Single and paired edits in a minibinder modelled against dCTP deaminase

The binder covers a patch of dCTP deaminase made of several strands, a short helical segment and the loops beside them. This surface mixes aliphatic and aromatic side chains with small polar residues and a few positive charges. The binder is a helical protein of 65 residues. All structures and binding effects here are computed rather than measured, and they may be mistaken.

Target sequence: MLADSEILEYVRSGQLIVEGFKEENLTPNGYDLTIAELMIPALGMRVNSGSSKIPPLTWFLTGTEEVVDLPRHITGQLWIRTSWARKGILSSFGKVDAGFRGNLTLSAFNASSREIEVSVGDRFAQIAFIRVSREPEKSYQERSGNYQDERGITLEPRKKSL

Starting binder sequence: GEVSLEEFIELVGKRWGENIPEQQAEQISRIMYEHLEEKGETSRESVLKFLEKLDEPFKFMFNQQ

In silico complex, binder last:
């Protein structure tokens, strides 16, 4: 698992986080990702500014401001930040394959009985960067590639959404 | 009978324990149980209906990885 100084070295060399990087978002062994976009499919709602109230018992998607570009020897691991989990937000544990490039789309669920306010600009999830024991034989682009160069929230292979 | 918080935690764990991170499972269960308690819906029938309503959203969320 990379330390903050290691993450910073990669970023300064044009790797790991290539857009949207803010040094203040570094943690000792990770990086706090920033919400740039929210989508609530059940409401047909998609926004890239301001705040939204996530209804009780409702799943939603967040898209990151940051664009990652993982080298073939680094994978990512995603964790919802504790403050959100304590409010009753459940997130599935996610892996980011080595060689992936794009924004990250993070699915979550409001398991509480109350509306939870989520804002563009919030730090929602943390990514940790982990060296792989061996480079994968085929990269993310070569095996699936559906979200390679992804920009914004998407359920289809696109670079940008509105 | 009424379902206690401990029983509810066990029910959630049996139903989705492989998909919910262990550290989150108890916390999320407590939050959902508080919701049921506030509504007076802690009978076995009410709890099972509540869990059934969550099967589809959770299946969708767990398959988004």
């Amino acid at each position: 698992m990379l330390a903050d100084s290691e993450i910073l070295e990669y970023v300064r060399s044009g790797q790991l986080i290539v857009e949207g990087f803010k040094e203040e978002n570094l943690t000792p062994n990770g990086y706090d990702l920033t919400i740039a976009e929210l989508m609530i499919p059940a409401l047909g709602m998609r926004v890239n500014s301001g705040s939204s109230k996530i209804p009780p018992l409702t799943w939603f998607l967040t898209g990151t401001e940051e664009v990652v570009d993982l080298p073939r020897h680094i994978t990512g691991q995603l964790w919802i930040r504790t403050s959100w989990a304590r409010k009753g937000i459940l997130s599935s544990f996610g892996k980011v394959d080595a060689g992936f490039r794009g924004n990250l789309t993070l699915s979550a669920f409001n398991a509480s009985s109350r509306e939870i306010e989520v804002s563009v600009g919030d730090r929602f999830a943390q990514i940790a960067f982990i060296r792989v024991s061996r480079e994968p034989e085929k990269s993310y682009q070569e095996r699936s590639g559906n979200y390679q160069d992804e920009r914004g929230i998407t359920l289809e292979p696109r670079k940008k959404s509105l | 009978g009424e379902v206690s918080l401990e029983e509810f935690i066990e029910l959630v764990g049996k139903r989705w324990g492989e998909n919910i991170p262990e550290q989150q499972a108890e916390q999320i269960s407590r939050i959902m149980y508080e919701h049921l308690e506030e509504k007076g819906e802690t009978s076995r029938e009410s709890v099972l209906k509540f869990l059934e309503k969550l099967d589809e959203p959770f299946k969708f969320m767990f398959n988004q990885q």

Each variant is made from the current lead, the best design up to that point, and is compared with it. Edits always refer to binder positions. The starting design is the first lead, and its placement on the target is uncertain.

For the F60E/Q65H variant, the predicted binding affinity holds steady. The edits replace an aromatic ring in binder helix 3 with an acid and put a histidine at the C-terminus. Neither design settles into a reliable position on the target, so there are no contacts to compare and little to learn about either site. Both edits are set aside.

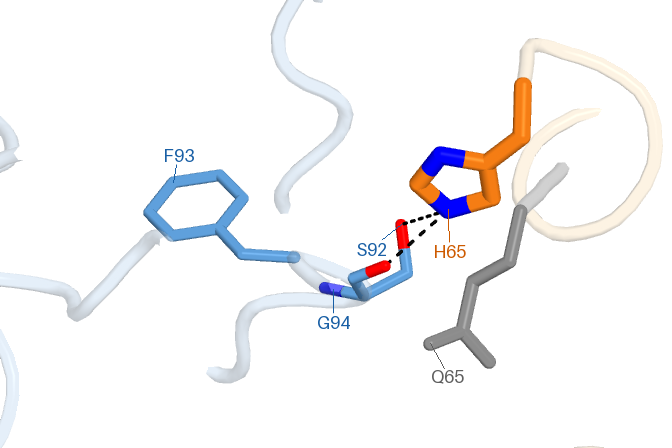
The Q65H edit near target S92, F93 and G94, with the old side chain in gray, the new one in orange and target residues in blue. Here and below, any dashes link polar atoms that lie close in one sampled model; the text follows the consensus of the predictions, so the two can differ.

Of the two, the current lead and the M32F variant, the better predicted binder is the lead. The edit exchanges a flexible methionine in helix 2 for a rigid, bulkier ring. The binding mode is unresolved both before and after, so contacts cannot explain the decline. M32 stays.

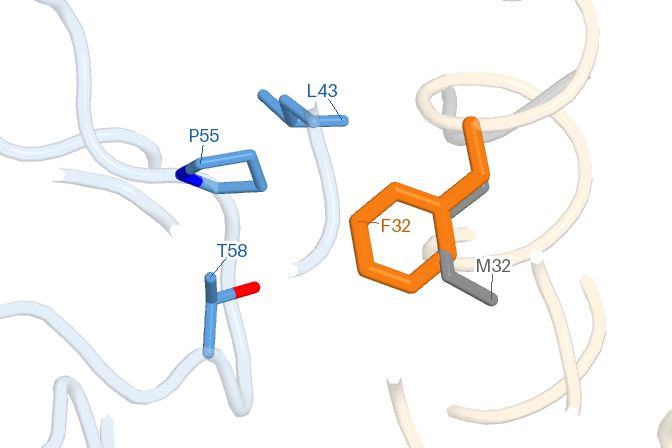
The M32F edit with target L43, P55 and T58, the old binder being laid onto the new pose.

For this binder, Q64L is predicted to be binding-neutral. It makes a polar residue in the C-terminal tail hydrophobic, but the complex remains as poorly defined as before. The edit is not kept.

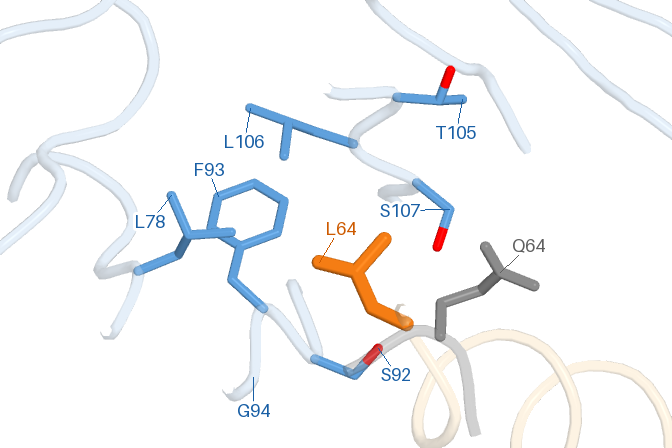
The Q64L edit with target L78, S92, F93 and S107 among others, the old binder being laid onto the new pose.

The I31F variant, set against the current lead, is computed to bind better. With it the binder takes up a well-defined position for the first time. The new phenylalanine in helix 2 rests against target K87, G88, A111 and S112. Glycine and alanine leave the neighboring backbone exposed, and the stem of a lysine offers further nonpolar surface. A broad, flat ring plausibly covers such a patch better than a branched isoleucine, although there are no dependable I31 contacts for comparison. I31F is carried forward, and this variant becomes the lead.

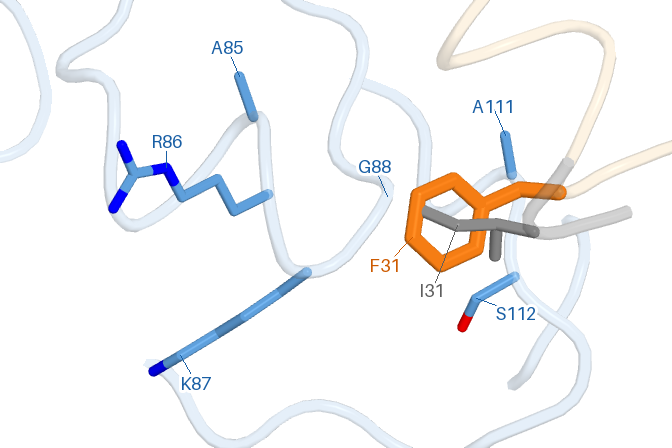
The I31F edit with target A85, R86, K87, G88, A111 and S112.

It seems from the prediction that Q23I, placed in the current lead, is inconsequential for binding. Position 23 lies in helix 2, and neither glutamine nor isoleucine keeps a consistent contact with the target, so the added hydrophobic surface has no partner. Elsewhere, the salt bridge between binder E38 and target R114 disappears without an evident cost. The lead is unchanged.

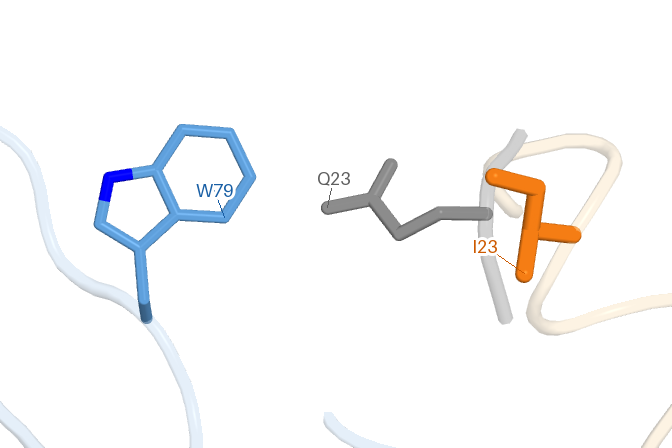
The Q23I edit with target W79.

The E38K variant is expected to bind the target about as well as the lead. E38, in helix 2, forms a hydrogen bond with target S113 and a salt bridge with R114. Lysine gives up both and brings a positive charge close to that arginine, while binder F31 loses touch with target A111. The tolerance of a charge reversal suggests that this pair contributes little, perhaps because water screens the charges and the long side chains can move apart. E38 is retained.

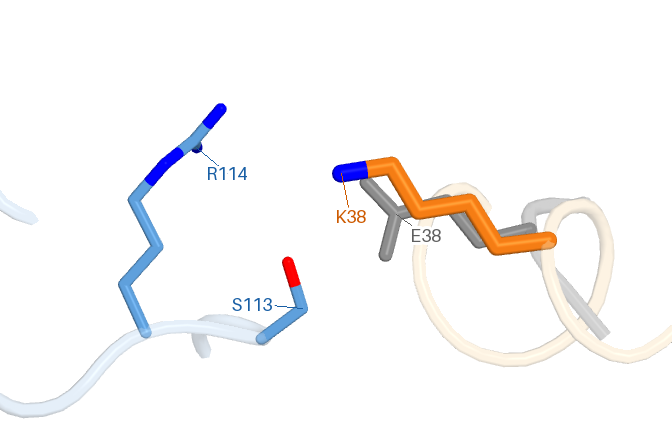
The E38K edit with target S113 and R114.

For the M61F variant, the predicted affinity declines. In the lead, M61 of helix 3 lies against target L90, S107, A108 and F109, and its backbone forms a hydrogen bond with S107. With phenylalanine, the binder can no longer be placed reliably. The site is largely nonpolar, so the likely difficulty is shape: a rigid ring may not fit where a methionine can bend along the strands. The edit is dropped.

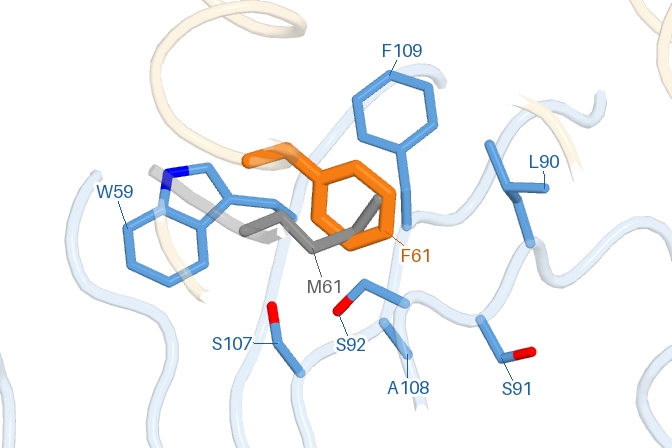
The M61F edit with target W59, L90, S107, A108 and F109 among others.

Between the current lead and the F31R/M61Y variant, the prediction favors the lead by a wide margin. Arginine replaces the ring that covers target K87, G88, A111 and S112, and tyrosine replaces the methionine beside L90 and F109. No defined binding mode survives. A positive charge next to target K87 could be unfavorable, and tyrosine may share the fitting problem inferred for phenylalanine at position 61. The loss cannot be divided between the two edits, and neither is kept.

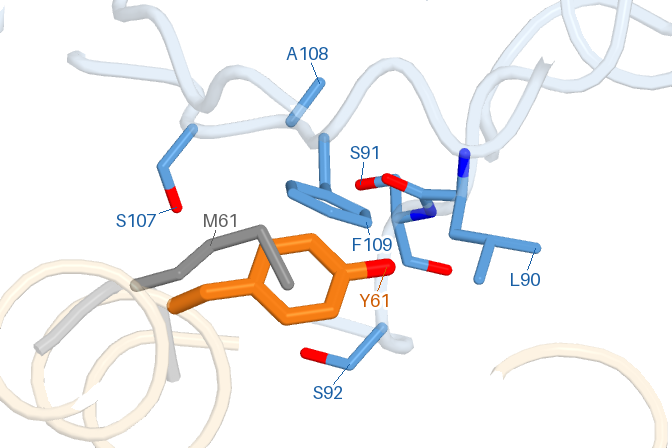
The M61Y edit of the F31R/M61Y variant with target L90, S92, S107, A108 and F109 among others.

For this binder, L54D is predicted to hinder binding severely. L54, in helix 3, sits against the ring of target F109, and with aspartate the position of the whole binder becomes uncertain. A short, charged side chain cannot replace that hydrophobic contact and is costly to remove from water. It may also unsettle the binder's own helix. L54 stays.

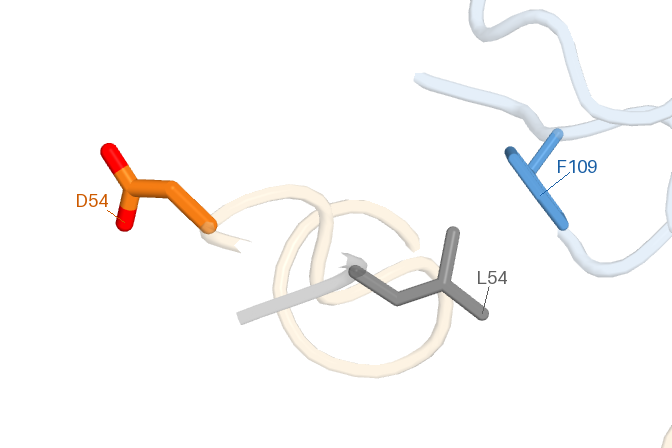
The L54D edit with target F109, the variant being laid onto the earlier design's pose.

Compared with the current lead, the Q27R variant is judged equivalent in modelled binding. Q27, in helix 2, donates a hydrogen bond to the backbone of target A85, whereas arginine simply leans against that residue. Binder F31 also loses its contact with target A111, and binder E38 loses its links to S113 and R114. That so much can change with no clear effect suggests that these particular interactions are secondary. The lead keeps Q27.

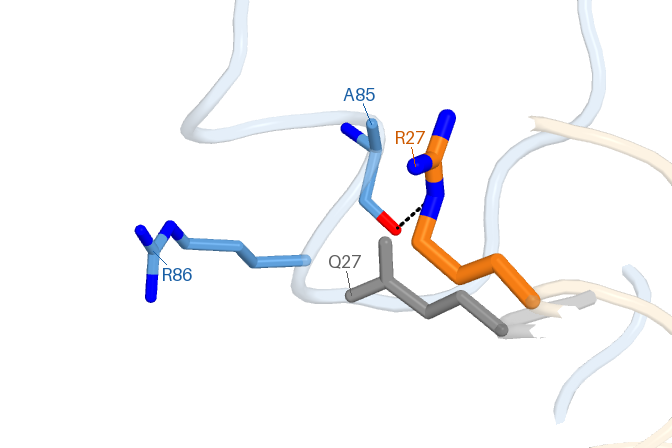
The Q27R edit with target A85 and R86.

In the model, Q65S appears to be inconsequential for binding. The terminal glutamine only grazes target L78, S92 and T105, and the shorter serine makes no lasting contact. The salt bridge from binder E38 to target R114 is again absent. A mobile chain end probably has little to lose from a smaller side chain, and the edit is not adopted.

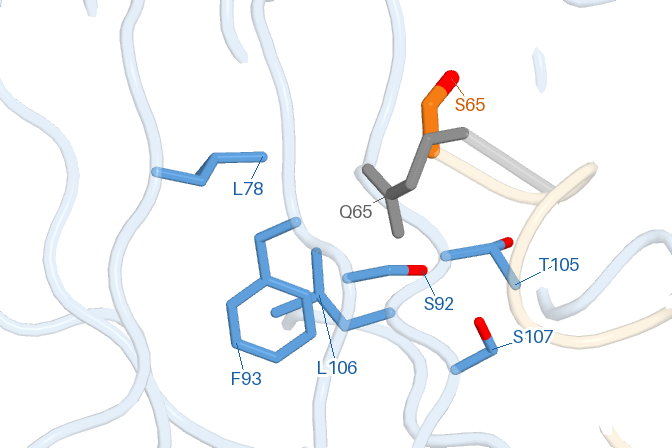
The Q65S edit with target L78, S92 and T105 among others.

The E38T variant is predicted to bind the target about the same as the lead. Threonine is short and uncharged, and it keeps neither the hydrogen bond to target S113 nor the salt bridge to R114. Glutamate, lysine and threonine thus perform alike here, which supports the view that position 38 is peripheral. The lead stands.

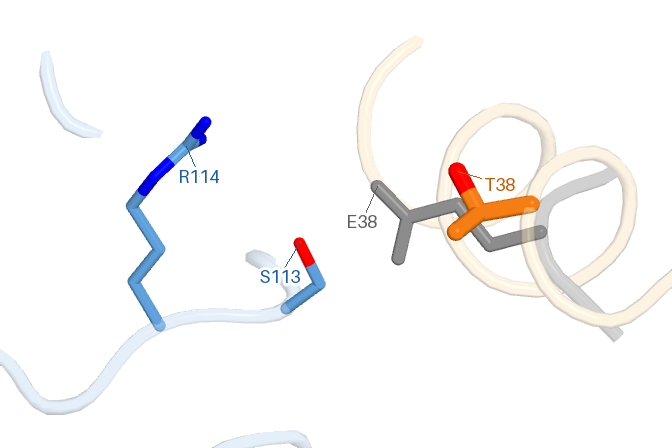
The E38T edit with target S113 and R114.

For the M32R variant, the computed affinity falls sharply. M32, next to F31 in helix 2, touches target A111 in the lead, and with arginine the docking becomes unreliable. The methyl group of an alanine offers nothing to compensate a charge, and the longer side chain may also lack room. The edit is discarded.

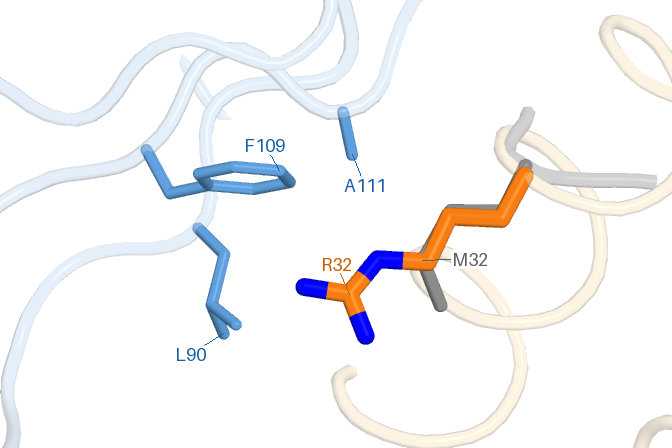
The M32R edit with target L90, F109 and A111, the variant being laid onto the earlier design's pose.

Of the current lead and the P21L variant, neither is predicted to be the better binder. P21, in the loop before helix 2, touches target F93, while leucine has no persistent partner on the target. The proline contact therefore seems dispensable, and a larger hydrophobic group brings no evident benefit. P21 remains.

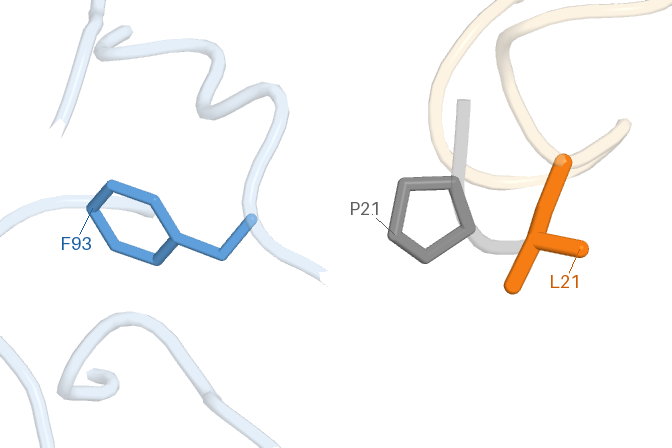
The P21L edit with target F93.

For this binder, M32W is expected to hinder binding greatly. The methionine contact with target A111 gives way to an ill-defined complex. Tryptophan is uncharged, so charge cannot be the common explanation at this position. Phenylalanine, arginine and tryptophan all fare worse than methionine, which points to a confined space suited to a slim, flexible, nonpolar side chain. That space may lie partly within the binder itself. M32 is again retained.

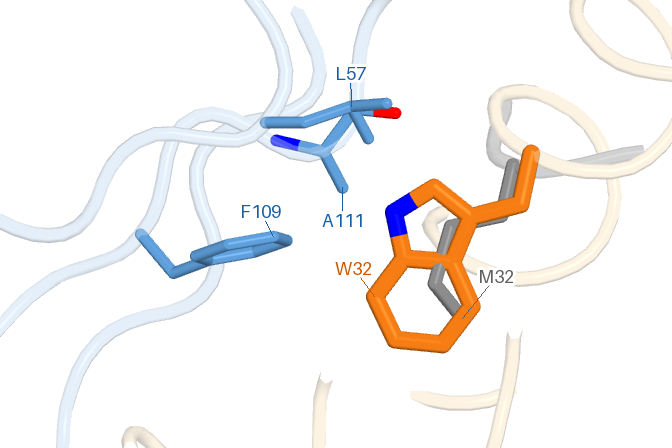
The M32W edit with target L57, F109 and A111, the variant being laid onto the earlier design's pose.

Measured by prediction against the current lead, the N63P variant binds far worse. N63, just beyond helix 3, makes only a glancing contact with target Y147, yet with proline the binder has no dependable placement. So faint a contact does not account for the result. Proline removes a backbone hydrogen-bond donor and restricts the chain, so it may distort the end of the helix that carries M61. The edit is rejected.

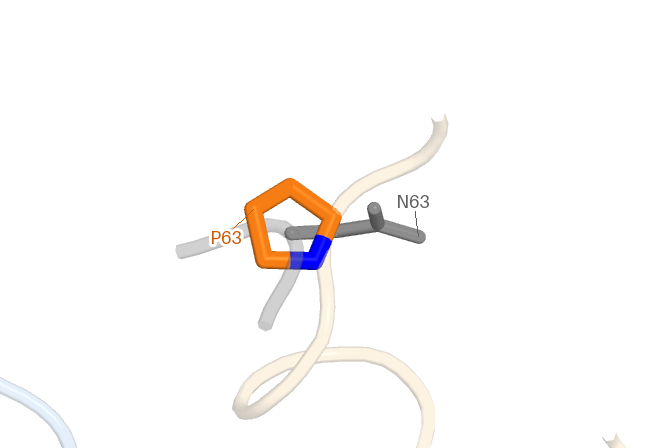
The N63P edit, with no target residue close enough to be drawn.

The calculation suggests that Q24A, placed in the current lead, is unfavorable to binding. Q24, early in helix 2, lies against target F93, and shortening it to alanine leaves the binding mode in doubt. The glutamine may supply reach and polar groups that help seat this end of the helix, neither of which a methyl group can provide. Q24 stays.

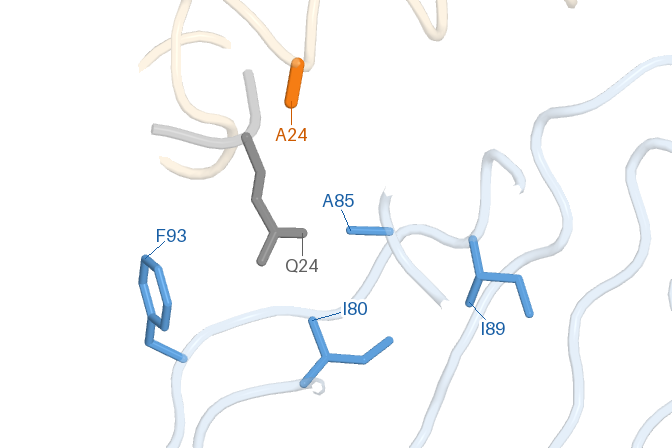
The Q24A edit with target I80, A85, I89 and F93.

The M61L variant is predicted to bind the target far better than the lead. Leucine keeps the methionine's contacts with target L90, S107, A108 and F109 and adds S92. The backbone hydrogen bond from position 61 also moves from S107 to S92, which suggests that the end of helix 3 sits slightly differently. Given the decline with phenylalanine, this site seems to select for shape as well as hydrophobicity. Leucine is compact and has fewer conformations to give up on binding than methionine. M61L joins I31F in the new lead.

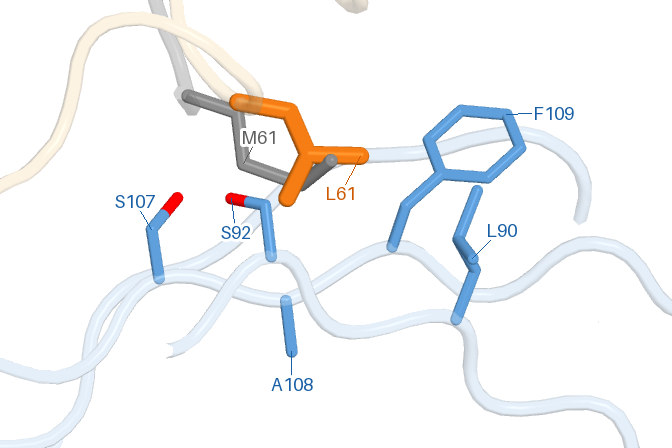
The M61L edit with target L90, S92, S107, A108 and F109.

For the H35N/F60L variant, the predicted affinity improves. In helix 2, asparagine keeps the histidine's contacts with target L57 and S113 and adds hydrogen bonds to the backbone of A111 and S112. A small amide is well suited to pairing with exposed loop backbone. In helix 3, leucine lies against target W59, as the phenylalanine did. Its neighbors rearrange, with binder P57 moving from target W59 to F109 and binder L61 gaining contact with W59. Either the new hydrogen bonds or this repacking could explain the gain, since neither edit is tested alone. Both are carried forward.

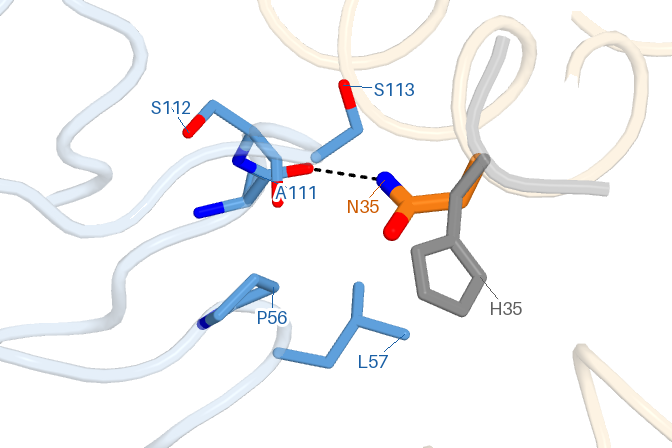
The H35N edit of the H35N/F60L variant with target P56, L57, A111, S112 and S113.

The best design overall is I31F/H35N/F60L/M61L. It is predicted to bind far better than the starting design, and its modelled interface is well defined.

Final binder sequence: GEVSLEEFIELVGKRWGENIPEQQAEQISRFMYENLEEKGETSRESVLKFLEKLDEPFKLLFNQQ

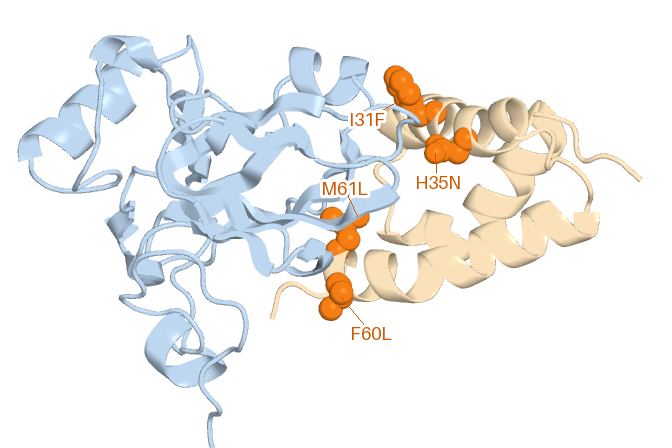
The whole final complex, with the target in pale blue, the binder in pale orange and the side chains that differ from the start as orange spheres.

For this target, the predictions favor a hydrophobic center on the strands bearing L57, W59, L90 and F109. Binder L61 is the best-supported choice there, with a compact aliphatic side chain preferred over methionine or an aromatic ring. Binder L54 should remain nonpolar against target F109. Binder I20, I28, F50, P57, F58 and L60 complete the cover in the final model, though their individual contributions are not established.

Along helix 2, the predictions favor an aromatic ring at position 31 over target R86, K87, G88, A111 and S112, and a slim methionine at position 32 against A111. They also favor keeping Q24, which forms a hydrogen bond with target S91 in the final model. An asparagine at position 35 suits the backbone of the adjacent target loop, although its support comes only in combination with F60L.

The changes to avoid, on these predictions, are bulk at binder positions 32 and 61, charge at 32 and 54, truncation at 24 and proline at 63. The substitutions tried at 21, 23, 27, 38, 64 and 65 make little difference, even where they remove a salt bridge. The modelled binding appears to depend mainly on well-fitted nonpolar side chains, with selected hydrogen bonds at their margins.